An antibody Fv against a bacterial Mth938-like domain

An isoleucine in a surface loop stands out at this site on a bacterial Mth938-like domain-containing protein, with the heavy and light chains of an antibody Fv meeting around it. What does such a surface ask of a binder? Every structure and binding outcome described here is computed rather than measured.

The target: MKIENYSFGRITIDGKTYISDVIIYPGKVDASWWRKEGHNLQVVDLTDVIKAKPDMLIIGTGSPGLMKVPKETKSHLESQGIEVQVAITAKAVEMFNKIQSEIHQSGKDKRVIAAFHLTC

The starting Fv: VH: QVQLVQSGAEVKKPGASVKVSCKASGYNVLYYYMNWVRQAPRQGLEWMGMIVPTSDFTRYAQKFKDRVTMTRDTSTSTVYMELSSLRSEDTAVYYCARQDPKSYRGYLIDYWGQGTLVTVSS VL: DIVMTQTPLSLSVTPGQPASISCRSSESLLNNYGKNFLYWYLHKPGQPPQLLIYLASNRASGVPDRFSGSGSGTDFTLKISRVEAEDVGVYYCMQNLELSATFGGGTKVEIK

Predicted complex (target, then binder):
Amino acid sequence: MKIENYSFGRITIDGKTYISDVIIYPGKVDASWWRKEGHNLQVVDLTDVIKAKPDMLIIGTGSPGLMKVPKETKSHLESQGIEVQVAITAKAVEMFNKIQSEIHQSGKDKRVIAAFHLTC
Amino acid sequence: QVQLVQSGAEVKKPGASVKVSCKASGYNVLYYYMNWVRQAPRQGLEWMGMIVPTSDFTRYAQKFKDRVTMTRDTSTSTVYMELSSLRSEDTAVYYCARQDPKSYRGYLIDYWGQGTLVTVSS
Amino acid sequence: DIVMTQTPLSLSVTPGQPASISCRSSESLLNNYGKNFLYWYLHKPGQPPQLLIYLASNRASGVPDRFSGSGSGTDFTLKISRVEAEDVGVYYCMQNLELSATFGGGTKVEIK
């Protein structure tokens, strides 16, 4: 999975453009990601991510970074063995591509999921 | 408050093009999407496509894909819809409609322009 | 494309009586988070369309409580508990899953 570009409200992943909030799984994209409290990320918004048991979750907090990742949510993810990286979405996209490239070159069996808020 | 003001009615001949404008005020056009919807006489509402003004990304209904172009001028908070190779069946009222891009707000299409009548006749 | 089918094509209603409009989609409008991407609009003569119901069952701001939406998946209903003269117009369902909208064919509501 490679992110070809991102800007406010728009992300292109493996040649397909999405204009909704996304969760990027190995081999698929959930283009209907919905959160109970729009700017307050809760564990319930990440139930399928947690079930997938990734090694890492990269969280993009929106173009201006208005989505909050509460300490409780981050601690819960970490208690499940998930490494959490949080950044504004433009930076989170860069992190995702860098990490995916490193995994590809190394051949490591590391599962990375990304959850990106695309707007404000 | 939020207003979408469209350009005036137009009369066109078959084969011509029309470009309808939609000027937004009362909000920041860069934070919302814009849709275009038309209604021909005695017909239902028909979605034509949408634009993301910030990135100039567009998505068109398959029916119009080869004939429609949506653009914007962010300095004037204006979006445009151009329809080419006009036919009599393109006679309709054309609406712009703002869309909230946030999923948790239901991607609401909430505010509509007043409509622009385009008449295509010989 | 997701096809939206409305029934009936028209209703003639005595003032104060209920009305019911059906909308069926060719594909499920329910997302993985339990939300139905189904919307109802009223188009009155001489006015732009007006949002009535969003996400199948939520009334938009300023919409009287005599309007209600229900349904899930592929089958949806708009109900008007007591039709008033101001409710005359054409009602449209719309799906907006993946932000590529389609409208139903419309249901014209008239007063007898």

Antibody residues are marked heavy or light and numbered sequentially along each chain. Each mutant is compared with the working design, the best so far, which is initially the starting Fv.

1. Heavy S55 in CDR-H2 rests against target R10, and heavy Y107 in CDR-H3 against target S20. What happens with heavy S55→G/Y107→L? Result: the pair is predicted to be severely damaging and is dropped. No reliable bound arrangement emerges, so there are no new contacts to read. Glycine may loosen its loop, and leucine gives up an aromatic ring, but neither swap can be blamed alone.

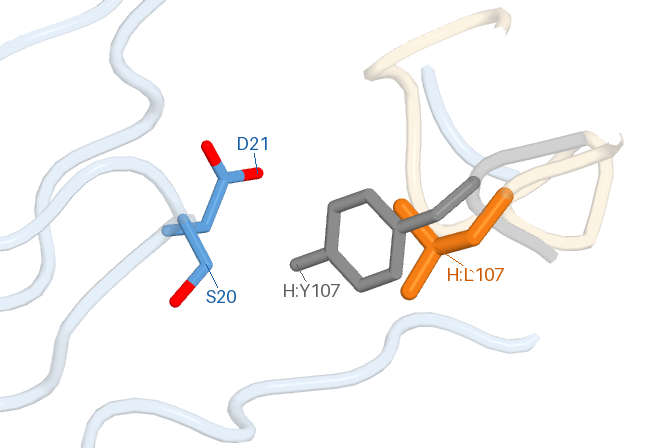
Heavy Y107→L near target S20 and D21, with the old side chain gray, the new one orange and target residues blue, as in all the close-ups. In every panel, a dashed line is a polar contact in that particular model; the text counts only contacts that most of the models share.

2. Heavy K102 in CDR-H3 only grazes target T119. What does reversing its charge, heavy K102→E, do? Result: this is predicted to be highly advantageous and enters the working design. The glutamate hydrogen-bonds to target T119 and the backbone of C120, and lies against C120, while heavy Y33 gains contact with target G9. A carboxylate accepts hydrogen bonds where lysine's amine donates them, which probably suits this end of the target chain.

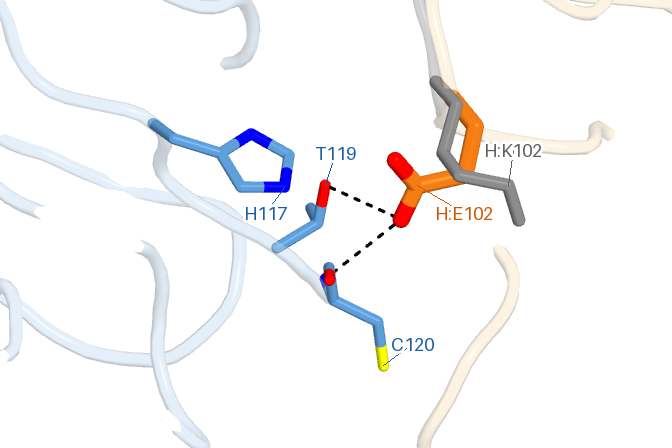
Heavy K102→E beside target H117, T119 and C120.

3. Light N31 in CDR-L1 hydrogen-bonds to the backbone of target S32. How does the same amide fare on a longer side chain, light N31→Q? Result: it is predicted to be very harmful, and asparagine stays. Glutamine still bonds to target S32, but light Y33 loses target D30 and S32, and heavy R59 loses its bond to target T17. New backbone bonds, from light Y33 to target D45 and heavy T54 to target F8, do not compensate. The added length seems to shift the interface.

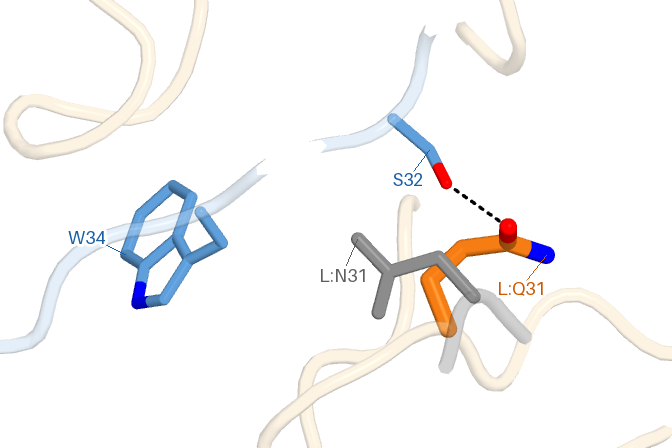
Light N31→Q beside target S32 and W34.

4. Heavy Y33 in CDR-H1 sits against target G9 and I19 and hydrogen-bonds to their backbones. What follows from heavy Y33→T, which offers a hydroxyl on a smaller frame? Result: the swap is predicted to be severely damaging and is set aside. The Fv can no longer be placed on the target with confidence. Threonine is probably too short to fill the ring's space.

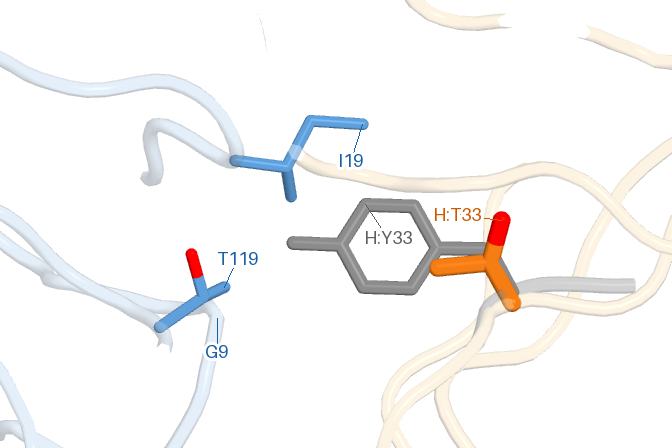
Heavy Y33→T with target G9, I19 and T119.

5. Light K35 in CDR-L1 lies along target W34. What if an aromatic ring faces that tryptophan, through light K35→F? Result: the mutant is predicted to be strongly harmful, so lysine remains. Phenylalanine also touches target W34, and the contacts do not explain the loss. A flexible, positively charged side chain may suit the indole ring better.

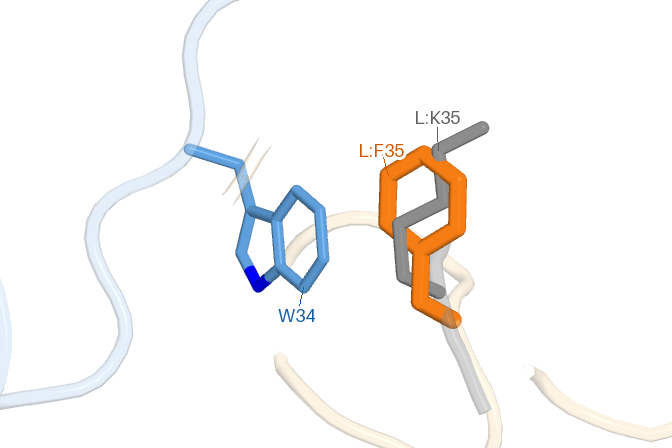
Light K35→F next to target W34.

6. In CDR-H2, heavy T54 touches target F8, while heavy F57 spans target R10, T17 and I19. What comes of heavy T54→S/F57→Y? Result: together they are predicted to be helpful, and both are carried forward. Serine keeps the contact with target F8 and adds a hydrogen bond to its backbone, while tyrosine covers the same residues as phenylalanine. Either swap, or both, could supply the gain.

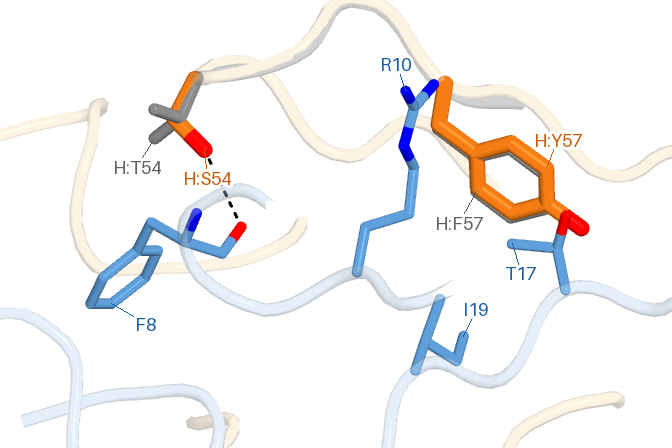
Heavy T54→S/F57→Y among target F8, R10, T17 and I19.

7. Heavy S54 now touches target F8 and bonds to its backbone. What is the effect of removing the hydroxyl with heavy S54→A? Result: this is predicted to be tolerated, with no real change, and the working design keeps serine. Alanine holds the contact without the hydrogen bond, so that bond probably contributes little.

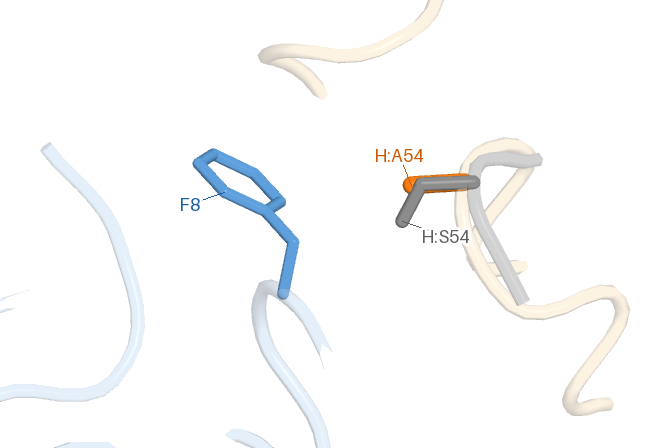
Heavy S54→A next to target F8.

8. Heavy E102 bonds to target T119 and the backbone of C120. With CDR-H2 now altered, how does heavy E102→K fare? Result: the return to lysine is predicted to be very damaging, and glutamate stays. Lysine loses those bonds and merely brushes target C120. Light L55 leaves target W34, and new contacts from heavy S103, heavy Y107 and light L99 do not make up the difference. This supports a preference for a hydrogen-bond acceptor here.

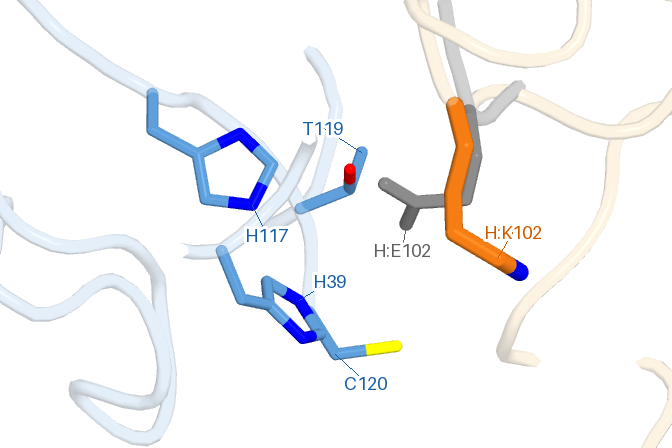
Heavy E102→K among target H39, H117, T119 and C120.

9. Heavy Y31 in CDR-H1 leans on target F8 and C120. What happens without its hydroxyl, in heavy Y31→F? Result: the swap is predicted to be harmless but brings no gain, so it is not kept. Phenylalanine meets the same residues, although heavy S55 slips away from target R10. The hydroxyl appears dispensable.

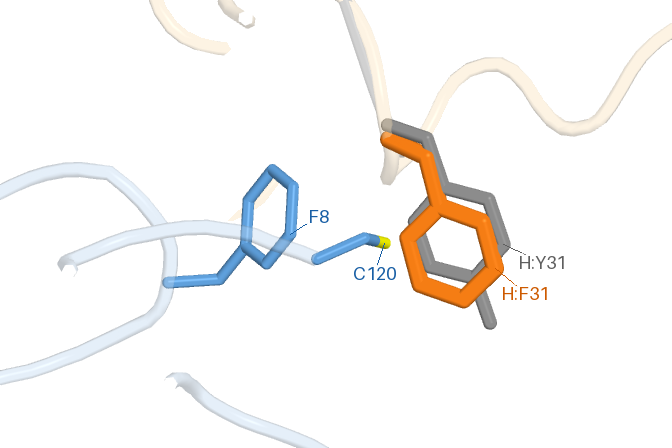
Heavy Y31→F with target F8 and C120.

10. Heavy S55 touches target R10. What does a much larger side chain, heavy S55→Y, do here? Result: tyrosine is predicted to be highly damaging and is discarded. It contacts target F8 instead, while heavy S54 loses its hold on that residue and heavy Y33 no longer rests against target I19. The ring probably crowds its neighbours out of position.

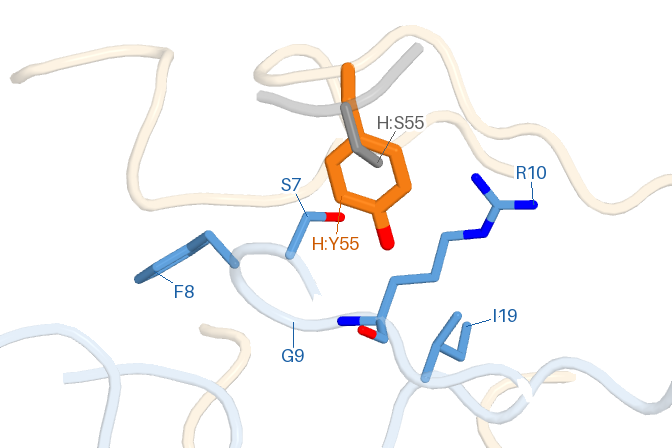
Heavy S55→Y near target F8, G9, R10 and I19.

11. Light N31 lies against target S32 and bonds to its backbone. What about a nonpolar residue of similar size, light N31→L? Result: this is predicted to be very harmful, and the working design stands. Leucine touches target S32 without the bond, and light L55 loses target W34. Since glutamine also fares badly, the position seems to favor a side chain that is both short and polar.

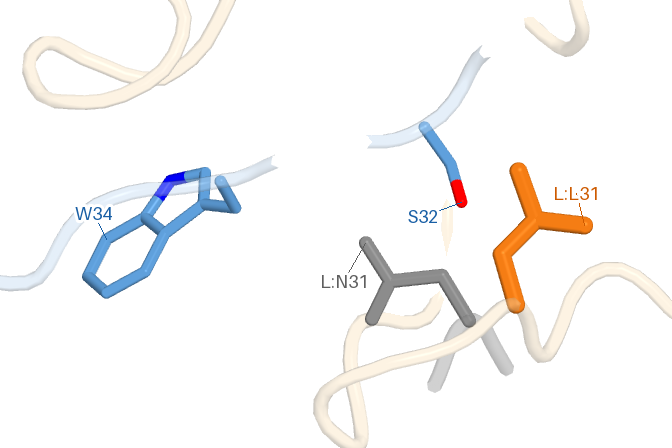
Light N31→L beside target S32 and W34.

12. Light L99 in CDR-L3 meets target I19. How does moving its branch point, light L99→I, play out? Result: the mutant is predicted to be harmful, though less so than the previous one, and leucine stays. Isoleucine reaches target I19 and S20, and the heavy S103 backbone bonds to target W34. However, light N31 no longer nestles against target S32, and light L55 loses target W34. Branching nearer the backbone may nudge the light chain out of place.

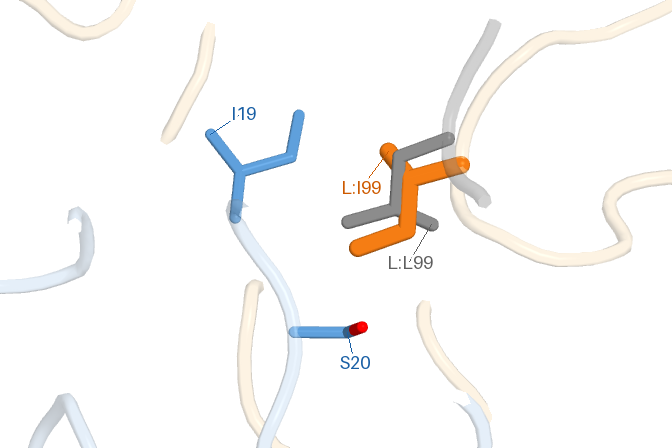
Light L99→I with target I19 and S20.

13. Return to heavy Y31, against target F8 and C120. What if a charged chain replaces the ring, in heavy Y31→K? Result: lysine is predicted to be tolerated, about level with tyrosine, which is retained. It touches the same residues, presumably through its hydrocarbon stem, so an aromatic ring seems unnecessary here.

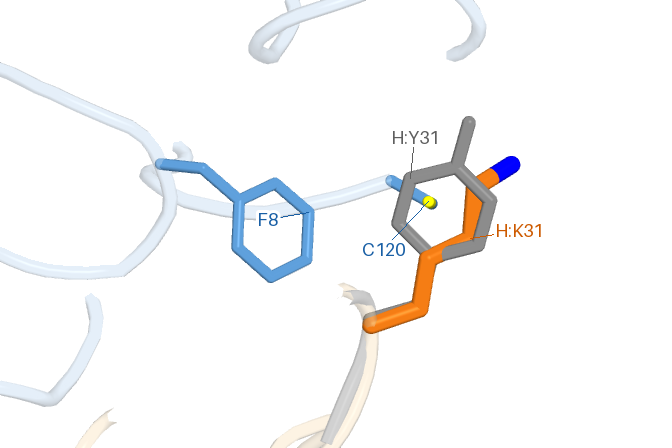
Heavy Y31→K with target F8 and C120.

14. Light F37 in CDR-L1 makes no consistent contact with the target. What should we expect from light F37→L? Result: it is predicted to be advantageous and joins the working design. Leucine only skims target W34. Meanwhile heavy S55 loses target R10, heavy Y107 loses target S20, and light N31 loses its bond to target S32. These contacts do not account for the gain, though a smaller residue might let the loops settle around the tryptophan. The value of light N31 apparently goes beyond that bond.

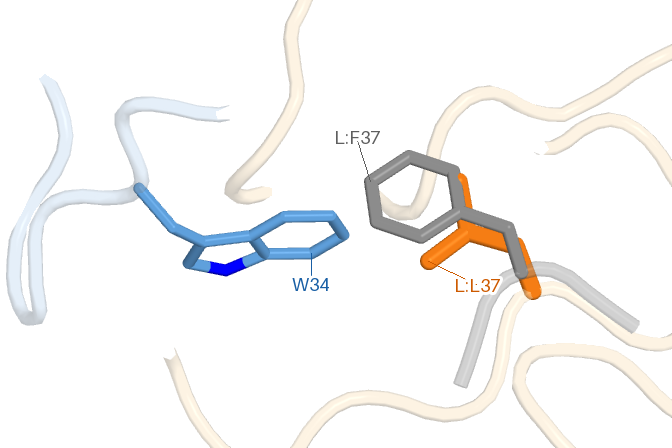
Light F37→L next to target W34.

15. Heavy Y31 touches target F8 and C120, and heavy Y107 now rests on target W34. What does heavy Y31→L/Y107→D bring? Result: the combination is predicted to be strongly damaging and is dropped. Leucine keeps the old contacts, aspartate finds no lasting partner, and heavy R59 loses target I19. Because heavy position 31 accepts other residues, suspicion falls on trading the ring beside the tryptophan for a small acid, but that swap is not tested alone.

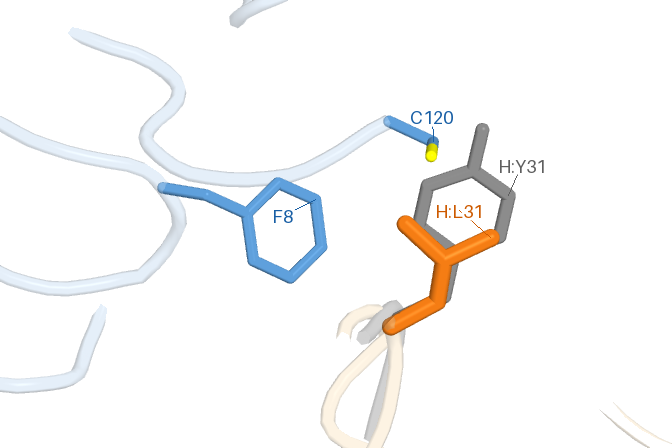
Heavy Y31→L with target F8 and C120.

16. Heavy Y33 still lies against target G9 and I19 and bonds to their backbones. What happens with the ring alone, heavy Y33→F? Result: the swap is predicted to be harmless, with no clear difference, and tyrosine stays. Phenylalanine keeps the packing without the hydrogen bonds, and light L37 settles against target W34. Set beside the threonine mutant, this suggests that the ring matters more than the hydroxyl.

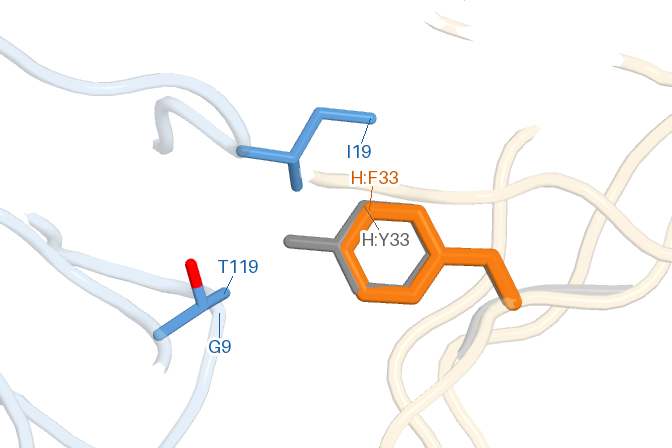
Heavy Y33→F with target G9, I19 and T119.

The best design overall carries heavy T54→S/F57→Y/K102→E and light F37→L. It is predicted to bind far better than the starting Fv, and its interface is modelled with confidence.

Its sequence: VH: QVQLVQSGAEVKKPGASVKVSCKASGYNVLYYYMNWVRQAPRQGLEWMGMIVPSSDYTRYAQKFKDRVTMTRDTSTSTVYMELSSLRSEDTAVYYCARQDPESYRGYLIDYWGQGTLVTVSS VL: DIVMTQTPLSLSVTPGQPASISCRSSESLLNNYGKNLLYWYLHKPGQPPQLLIYLASNRASGVPDRFSGSGSGTDFTLKISRVEAEDVGVYYCMQNLELSATFGGGTKVEIK

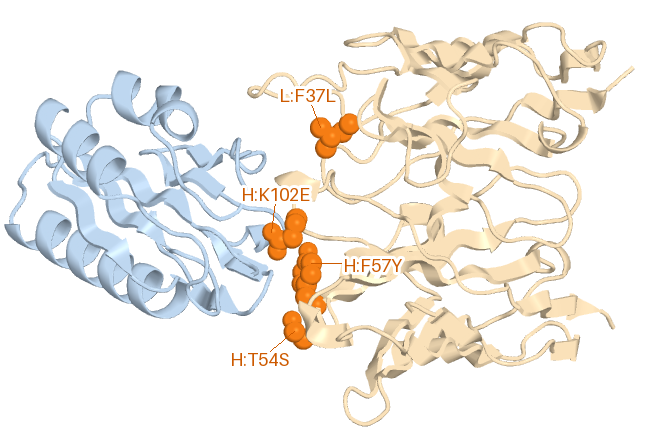
The whole final complex, with the target pale blue, the Fv pale orange and the side chains that differ from the start as orange spheres.

So what does this target want? Around target I19, the predictions favor an aromatic ring at heavy 33 and leucine over isoleucine at light 99, with heavy M50, Y57 and R59 completing the patch. At target T119 and C120, they strongly favor the hydrogen-bond-accepting glutamate over lysine at heavy 102. Near target F8, they favor small residues, serine or alanine at heavy 54 and serine at heavy 55, while heavy 31 accepts tyrosine, phenylalanine or lysine.

Around target S32 and W34, the predictions favor a short, polar asparagine at light 31, lysine at light 35 and leucine at light 37, with light Y33, light L55, heavy S103 and heavy Y107 lining the tryptophan. They argue against shrinking heavy 33 to threonine, adding bulk at heavy 55, making light 31 longer or nonpolar, and placing phenylalanine at light 35. Replacing heavy Y107 also looks risky, although that evidence comes only from paired swaps.